The target is the ribonuclease VapC from Gammaproteobacteria.

Target sequence: MAETFLVDASFLVPAIRSSHEFHLPCYTFAEDHRDAKWIIPNLAIFEFQATQSRRNRGDNDSREPYRHIYWENAVPYEVGPELTKKAWELDLFNRFDRLKGADLVYACIAKIENVPLVTRDNDFSRYSKEITIINPVTDSDF

Starting minibinder: QDPFADDDPDATPEERAARRAEAIEASQLVLGRSFRRFGRAIEAGDPNAEELRRRFMRILESYEEFIN

Folding the sequences together gives this model.
Amino acid sequence: MAETFLVDASFLVPAIRSSHEFHLPCYTFAEDHRDAKWIIPNLAIFEFQATQSRRNRGDNDSREPYRHIYWENAVPYEVGPELTKKAWELDLFNRFDRLKGADLVYACIAKIENVPLVTRDNDFSRYSKEITIINPVTDSDF
Amino acid sequence: QDPFADDDPDATPEERAARRAEAIEASQLVLGRSFRRFGRAIEAGDPNAEELRRRFMRILESYEEFIN
Repeated sequence: MAETFLVDASFLVPAIRSSHEFHLPCYTFAEDHRDAKWIIPNLAIFEFQATQSRRNRGDNDSREPYRHIYWENAVPYEVGPELTKKAWELDLFNRFDRLKGADLVYACIAKIENVPLVTRDNDFSRYSKEITIINPVTDSDF
Repeated sequence: QDPFADDDPDATPEERAARRAEAIEASQLVLGRSFRRFGRAIEAGDPNAEELRRRFMRILESYEEFIN
């Protein structure tokens, strides 16, 4: 069965980096659903790259083993003016009033596209009646 | 909450230990679920049982690498 998932950086980073302590639950979820359509917003790539830069600047060494996840159906999603217009029309800025920064963007995409958000971030949990949230680290039933 | 908190260079030793304990627990749950899926496939005579066995073994190997 084909499913569609939206990801944020909190899932994407551990899913890709084999040295990340939450790698196994995130990577395994991705592998269990490798035939799904994976929506990856350009924002998530920016956040991923910012994390890589901070780690490399520290004492670092980008040569750690890196498990590459090939999602054949990975689809970029452009975060831009059209998303803002739709979020405004649906009053999502008020409906997600406790979300800040990037989290608000991910929630808006999940709502507008009607797809589950796969994330490790617990800040979305209060909105579980608005959007479907999957946390591979804490969820016991997936 | 910062989704990158486990990369925080300012985390205290206690915060790091708590995150590692959470990570180990989550990984053990994944391993257990994979084992049970394989077991149920054997009991049911599922033709996919061998594939589920191989997946369990890969997950076990990854877990062993993580805890070492």

Every structure and binding effect described here was computed, and none was measured.

## Round 1: position 22

With E to L at binder position 22, predicted affinity rose. The starting design had no reliable placement on the target, but L22, in the first helix, settled against target F22, V137 and T138. This largely nonpolar patch probably suited leucine better than a charged glutamate. The mutant became the running best.

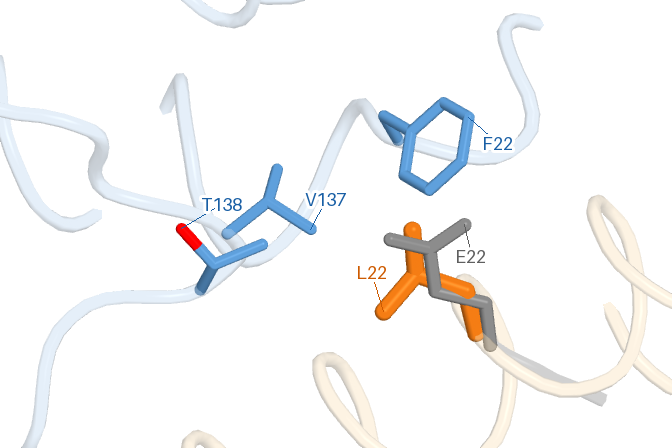
E to L at position 22 beside target F22, V137 and T138, with the old side chain gray, the new one orange and target residues blue. The close-ups each come from a single predicted structure, whose polar contacts are dashed; the text goes by what most predictions agree on, which may be fewer bonds.

## Round 2: positions 3 and 62

After P to N at position 3 and S to T at position 62, predicted binding beat the running best. In the N-terminal loop, proline had touched target S10 and made a backbone hydrogen bond to R120, whereas asparagine hydrogen-bonded to D123. In the second helix, threonine lay against target L24, as serine had. Either mutation could have supplied the gain, and both were kept.

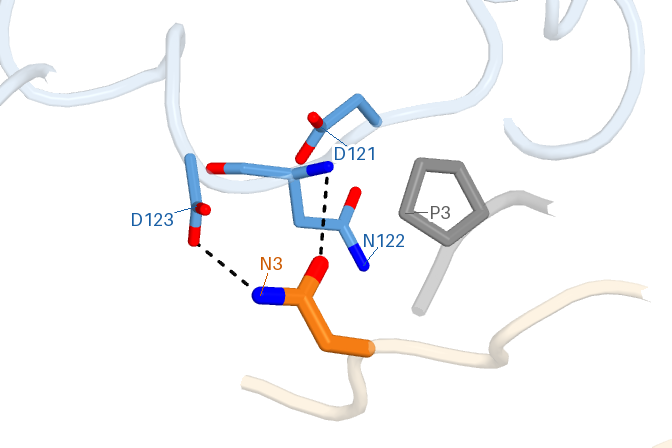
P to N at position 3 near target D121, N122 and D123, with the old binder laid onto the new pose.

## Round 3: position 20

Given R to Y at position 20, the binder was predicted to bind far less readily. R20, in the first helix, had only grazed target E21, yet the mutant had no dependable pose. Losing a positive charge near that glutamate may have mattered, but so faint a contact hardly explains the drop. Arginine stayed.

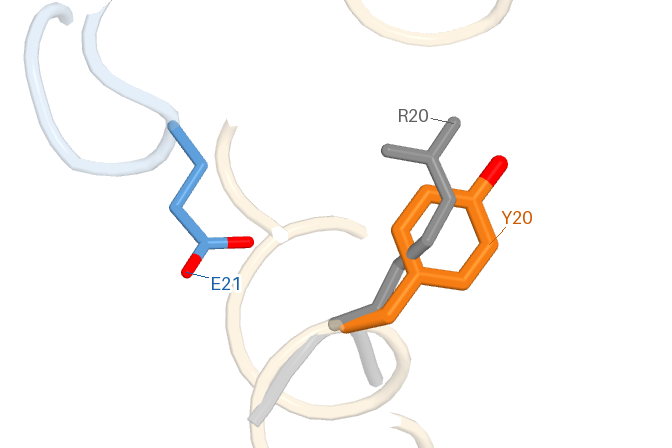
R to Y at position 20 near target E21, laid onto the earlier pose.

## Round 4: positions 3, 22 and 59

With N to F at position 3, L to K at 22 and I to K at 59, predicted affinity fell sharply, and no clear pose remained. Phenylalanine could not replace the side-chain hydrogen bond to target D123. The lysines put charge where L22 had met target F22 and V137, and where I59, in the second helix, had met L24 and T28. Any of these could have hurt, and none was kept.

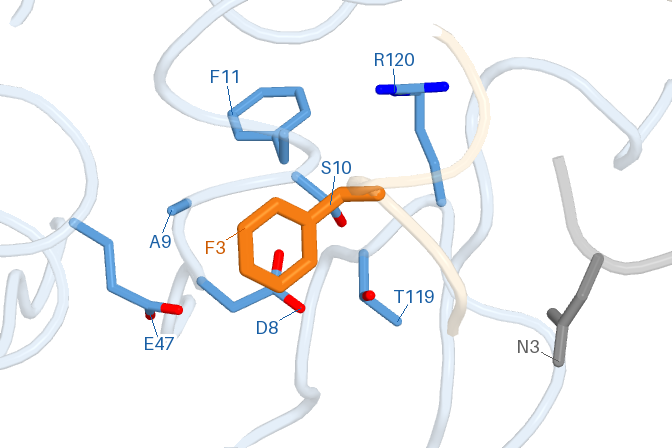
N to F at position 3 near target S10, F11 and R120, laid onto the earlier pose.

## Round 5: position 4

After F to H at position 4, modelled binding was on par with the running best. The loop phenylalanine had no consistent partner, and histidine only brushed target R120 and D121, so little seemed to be at stake in this pose. F4 remained.

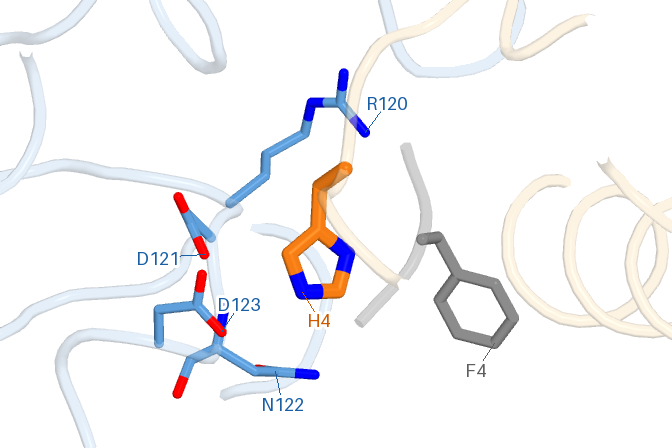
F to H at position 4 near target R120 and D121, with the old binder laid onto the new pose.

## Round 6: positions 19, 23 and 37

Carrying R to L at position 19, A to V at 23 and R to K at 37, the binder was predicted to bind much less readily and lost its defined placement. Within the first helix, R19 and A23 had both rested on target E21 and F22, with salt bridges from R19 to E21 and from R37 to target D32. Leucine removed a charge, valine added bulk and lysine shortened the reach. Their effects could not be separated, and all were discarded.

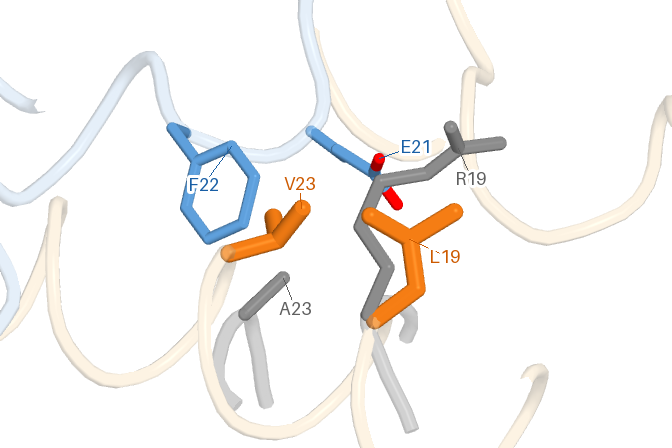
R to L at position 19 and A to V at 23 beside target E21 and F22, laid onto the earlier pose.

## Round 7: position 33

With R to K at position 33, predicted affinity held steady. This first-helix residue traded light contact with target S140 and F142 for light contact with D32 and D141, while binder R55 lost a hydrogen bond to the backbone of target T28. Either positive side chain seemed acceptable here, and R33 stayed.

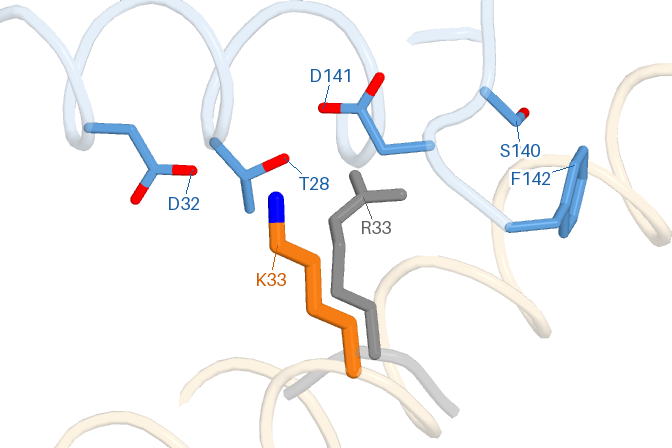
R to K at position 33 near target D32, S140, D141 and F142.

## Round 8: positions 59 and 66

After I to Y at position 59 and F to Y at 66, computed binding roughly matched the running best. Y59 retained contact with target L24 and T28, reached Y27 and hydrogen-bonded to E31. Y66, further along the second helix, added a hydrogen bond to its existing partner, target E21.

Elsewhere, binder F4 met target S10 and binder R58 formed a salt bridge with E31, but binder R55 let go of the T28 backbone. The new polar bonds may only have repaid the cost of displacing water. Neither mutation was adopted.

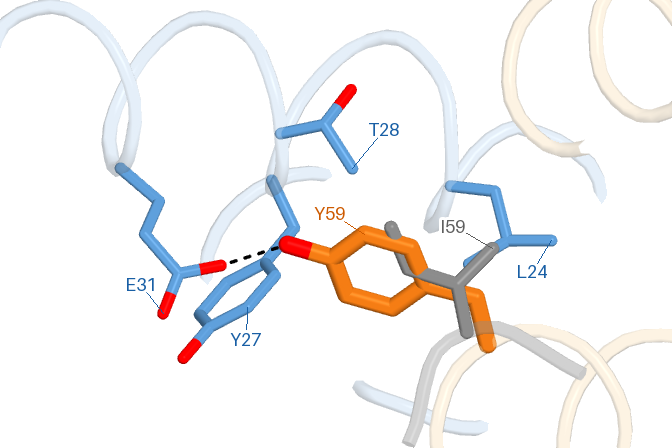
I to Y at position 59 beside target L24, Y27, T28 and E31.

## Round 9: positions 22, 23 and 51

Given L to A at position 22, A to R at 23 and E to M at 51, the binder was expected to bind far less readily, with no convincing pose. Alanine shrank the cover over target F22 and V137, while arginine brought bulk to the spot against E21 and F22. Both seemed likelier culprits than the loss of E51, a second-helix residue that had only skimmed target R34. The set was dropped.

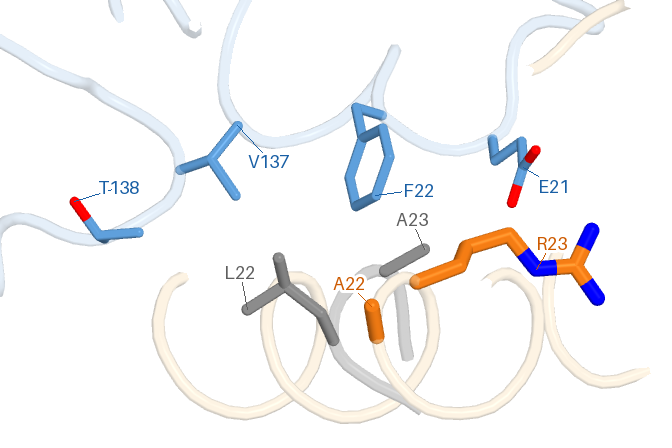
L to A at position 22 and A to R at 23 beside target E21, F22 and V137.

## Round 10: positions 6 and 19

With D to Y at position 6 and R to Y at 19, predicted affinity dropped steeply and the pose became uncertain. D6, in the loop, had hydrogen-bonded to target H20 and formed a salt bridge with R120. R19 had leaned on target F22 and paired with E21. Two charge pairs thus gave way to bulky rings, though the responsible change was unclear. Neither was kept.

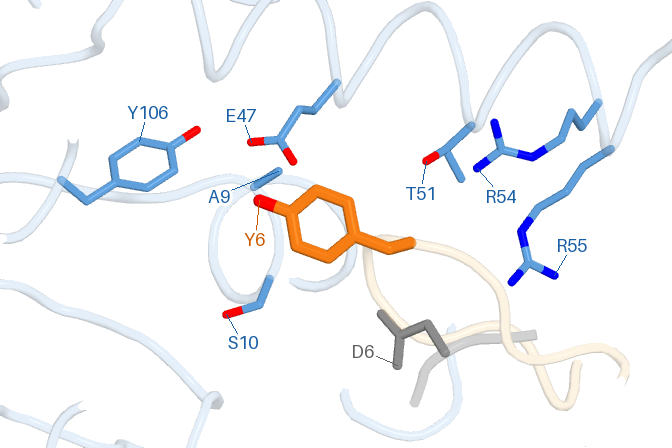
D to Y at position 6 near target S10, R54 and R55, laid onto the earlier pose.

## Round 11: position 37

After R to E at position 37, predicted binding was far worse than that of the running best, and the binder could not be placed reliably. R37 had formed a salt bridge with target D32, so reversing its charge probably turned attraction into repulsion. Arginine was retained.

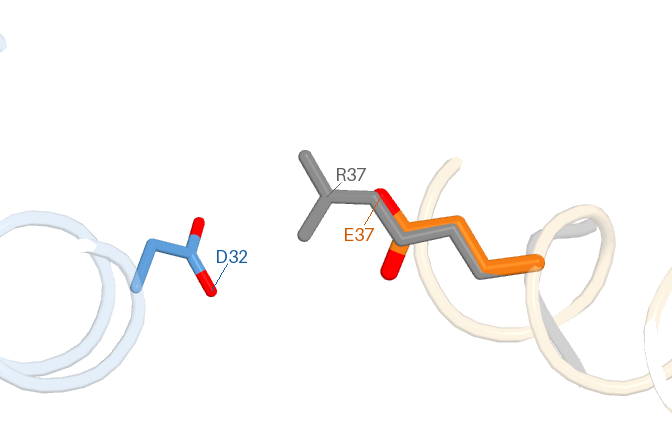
R to E at position 37 near target D32, laid onto the earlier pose.

## Round 12: positions 1, 6 and 66

Carrying Q to N at position 1, D to Y at 6 and F to L at 66, the binder was predicted to bind more readily. Its pose shifted. N1 lightly touched target S19 and R55, where glutamine had no regular partner. Y6 gave up the bonds to target H20 and R120 without a stable replacement, and L66 stayed against E21.

Binder R19, R55 and Y63 also lost their links to target E21, T28 and L24, respectively, so the contacts did not explain the gain. Still, Y6 was evidently tolerable here, casting suspicion on Y19 in round 10. All three mutations entered the running best.

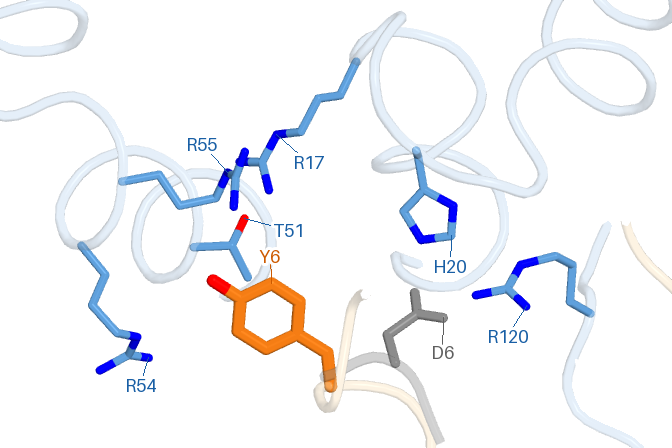
D to Y at position 6 near target H20, R55 and R120.

## Round 13: positions 1, 23 and 58

With N to H at position 1, A to Q at 23 and R to Q at 58, predicted affinity fell a long way, leaving no trustworthy pose. N1 had made only glancing contacts and R58, in the second helix, no lasting ones. A23 had sat against target E21 and F22, so crowding there was plausible, though never tested alone. None was carried forward.

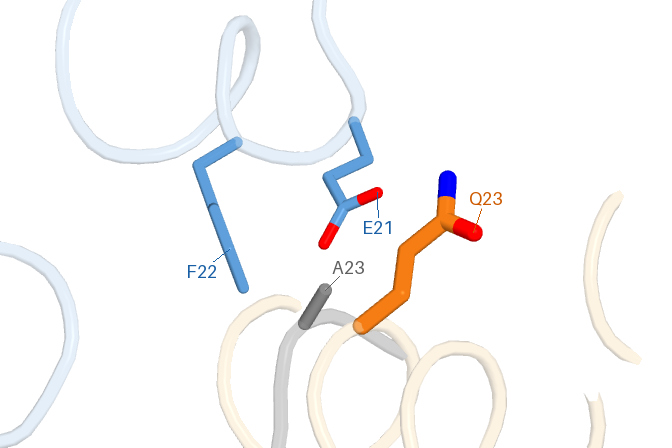
A to Q at position 23 beside target E21 and F22.

## Round 14: position 6

After Y to E at position 6, modelled binding was level with the running best. Where tyrosine had no steady partner, glutamate restored the hydrogen bond to target H20 and the salt bridge to R120. Binder R19 also paired with target E21 again. These bonds apparently offered little net benefit, and Y6 stayed.

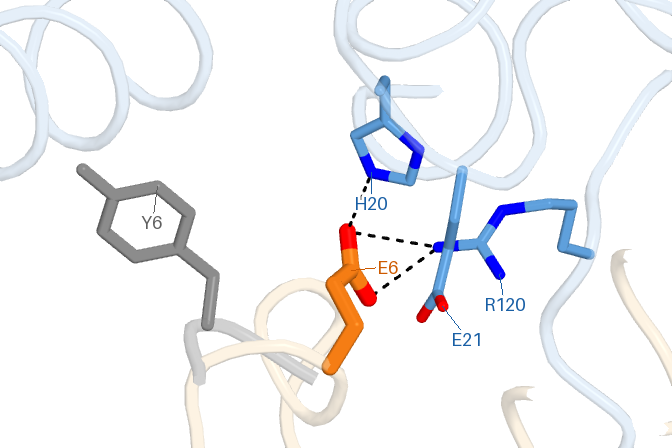
Y to E at position 6 near target H20, E21 and R120, with the old binder laid onto the new pose.

## Round 15: positions 22 and 26

Given L to A at position 22 and A to G at 26, the binder was predicted to bind much less readily and had no settled pose. L22 had covered target F22, V137 and T138, and A26, one turn along, had touched P25 and V137. Trimming both probably left a nonpolar patch underfilled, and glycine may have loosened the helix. Both were rejected.

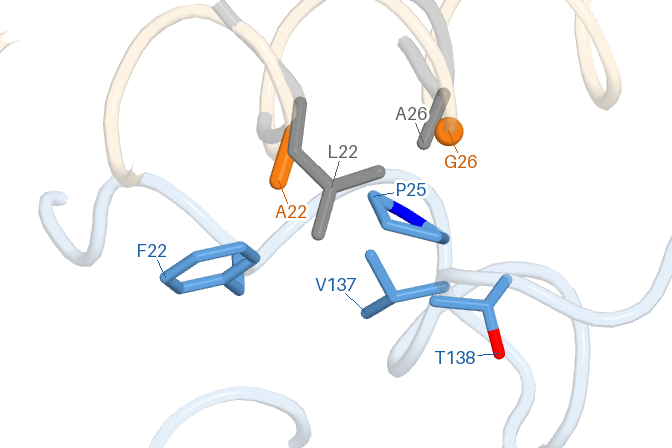
L to A at position 22 and A to G at 26 beside target F22, P25 and V137.

## Round 16: positions 22, 26 and 62

With L to F at position 22, A to D at 26 and T to D at 62, predicted affinity plunged and no firm placement emerged. Phenylalanine may have been too large against target F22 and V137. The aspartates also brought charge to nonpolar partners, target P25 and V137 for position 26 and L24 for position 62. No single cause could be assigned, and the running best stood.

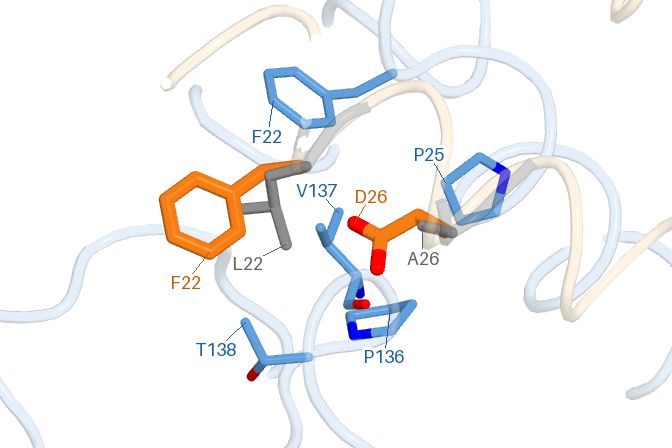
L to F at position 22 and A to D at 26 beside target F22, P25 and V137, laid onto the earlier pose.

## Round 17: position 19

After R to S at position 19, predicted binding surpassed the running best. Arginine had rested on target F22 but lay near the like charge of target R120. Serine hydrogen-bonded to E21 instead, and the pose shifted. Binder F4 now met target R120, and Y6 reached E21 and the backbone of target S19, while L22 left T138.

A small polar residue may have eased both repulsion and crowding, which would fit the poor showing of the bulkier Y19 and L19 variants, though those carried other mutations. Serine was kept.

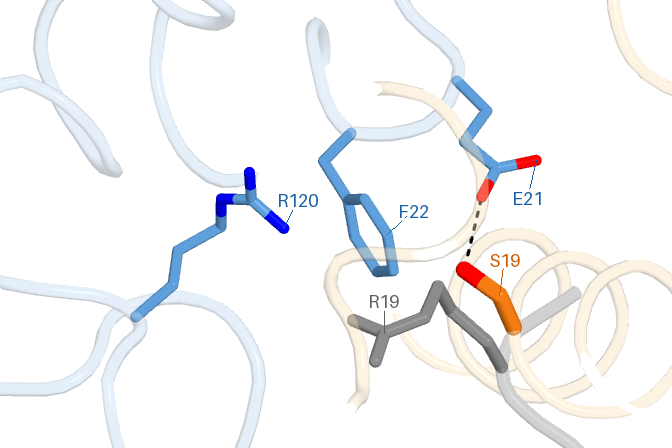
R to S at position 19 near target E21, F22 and R120.

## Round 18: positions 3, 6 and 29

Carrying N to L at position 3, Y to K at 6 and L to F at 29, the binder was expected to bind far less readily. L3 touched target N122 and T138 and kept its backbone bond to R120, but lost asparagine's bond to that residue's backbone. K6 formed a salt bridge with target E21 while giving up S19, H20 and R55. In the first helix, position 29 moved from target F142 to S140. The lost contacts may have outweighed the new ones, and none of the mutations was kept.

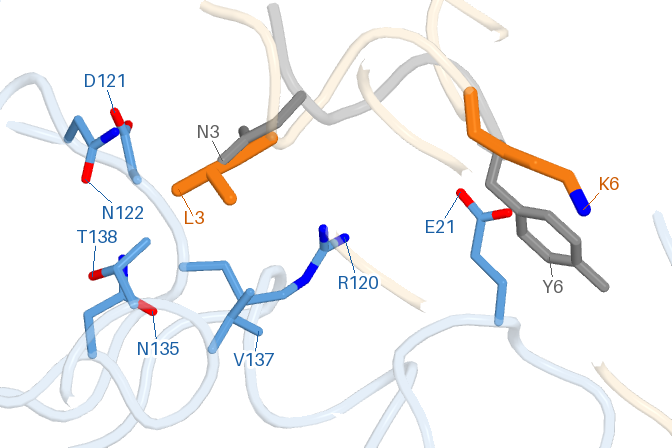
N to L at position 3 and Y to K at 6 near target E21, R120, N122 and T138.

## What the predictions favor

The overall best came from round 17 and was predicted to bind far better than the start, with a confidently modelled interface. It carried N1, N3, Y6, S19, L22, T62 and L66.

Final minibinder: NDNFAYDDPDATPEERAASRALAIEASQLVLGRSFRRFGRAIEAGDPNAEELRRRFMRILETYEELIN

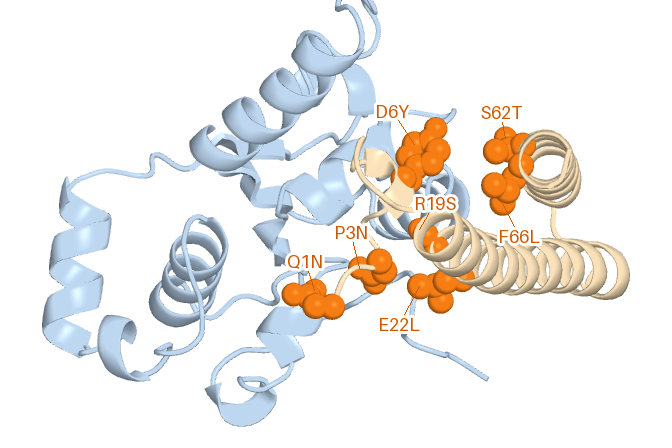
The final complex, with the target pale blue, the binder pale orange and side chains that differ from the start as orange spheres.

The predictions favored a close nonpolar fit along the first helix: leucine at binder position 22 against target F22 and V137, alanine at 23 against E21 and F22, and alanine at 26 against P25 and V137. Binder V30, I59 and T62 covered target L24, and L29 met F142. Every variant that replaced L22, A23 or A26 fared far worse, although each carried several mutations.

Around this core, the models favored positive side chains facing the target's acidic residues: binder R37 with D32, R55 with E31 and D32, and R33 with D141. Near target E21 and R120, they preferred a small polar serine at position 19. In the loop, N3 and D7 held target R120, while position 6 accepted tyrosine or glutamate.

The predictions argued against a negative charge at 37, tyrosine at 20 and, less certainly, charging or resizing the nonpolar core. Extra hydrogen bonds and salt bridges alone did not reliably improve predicted binding.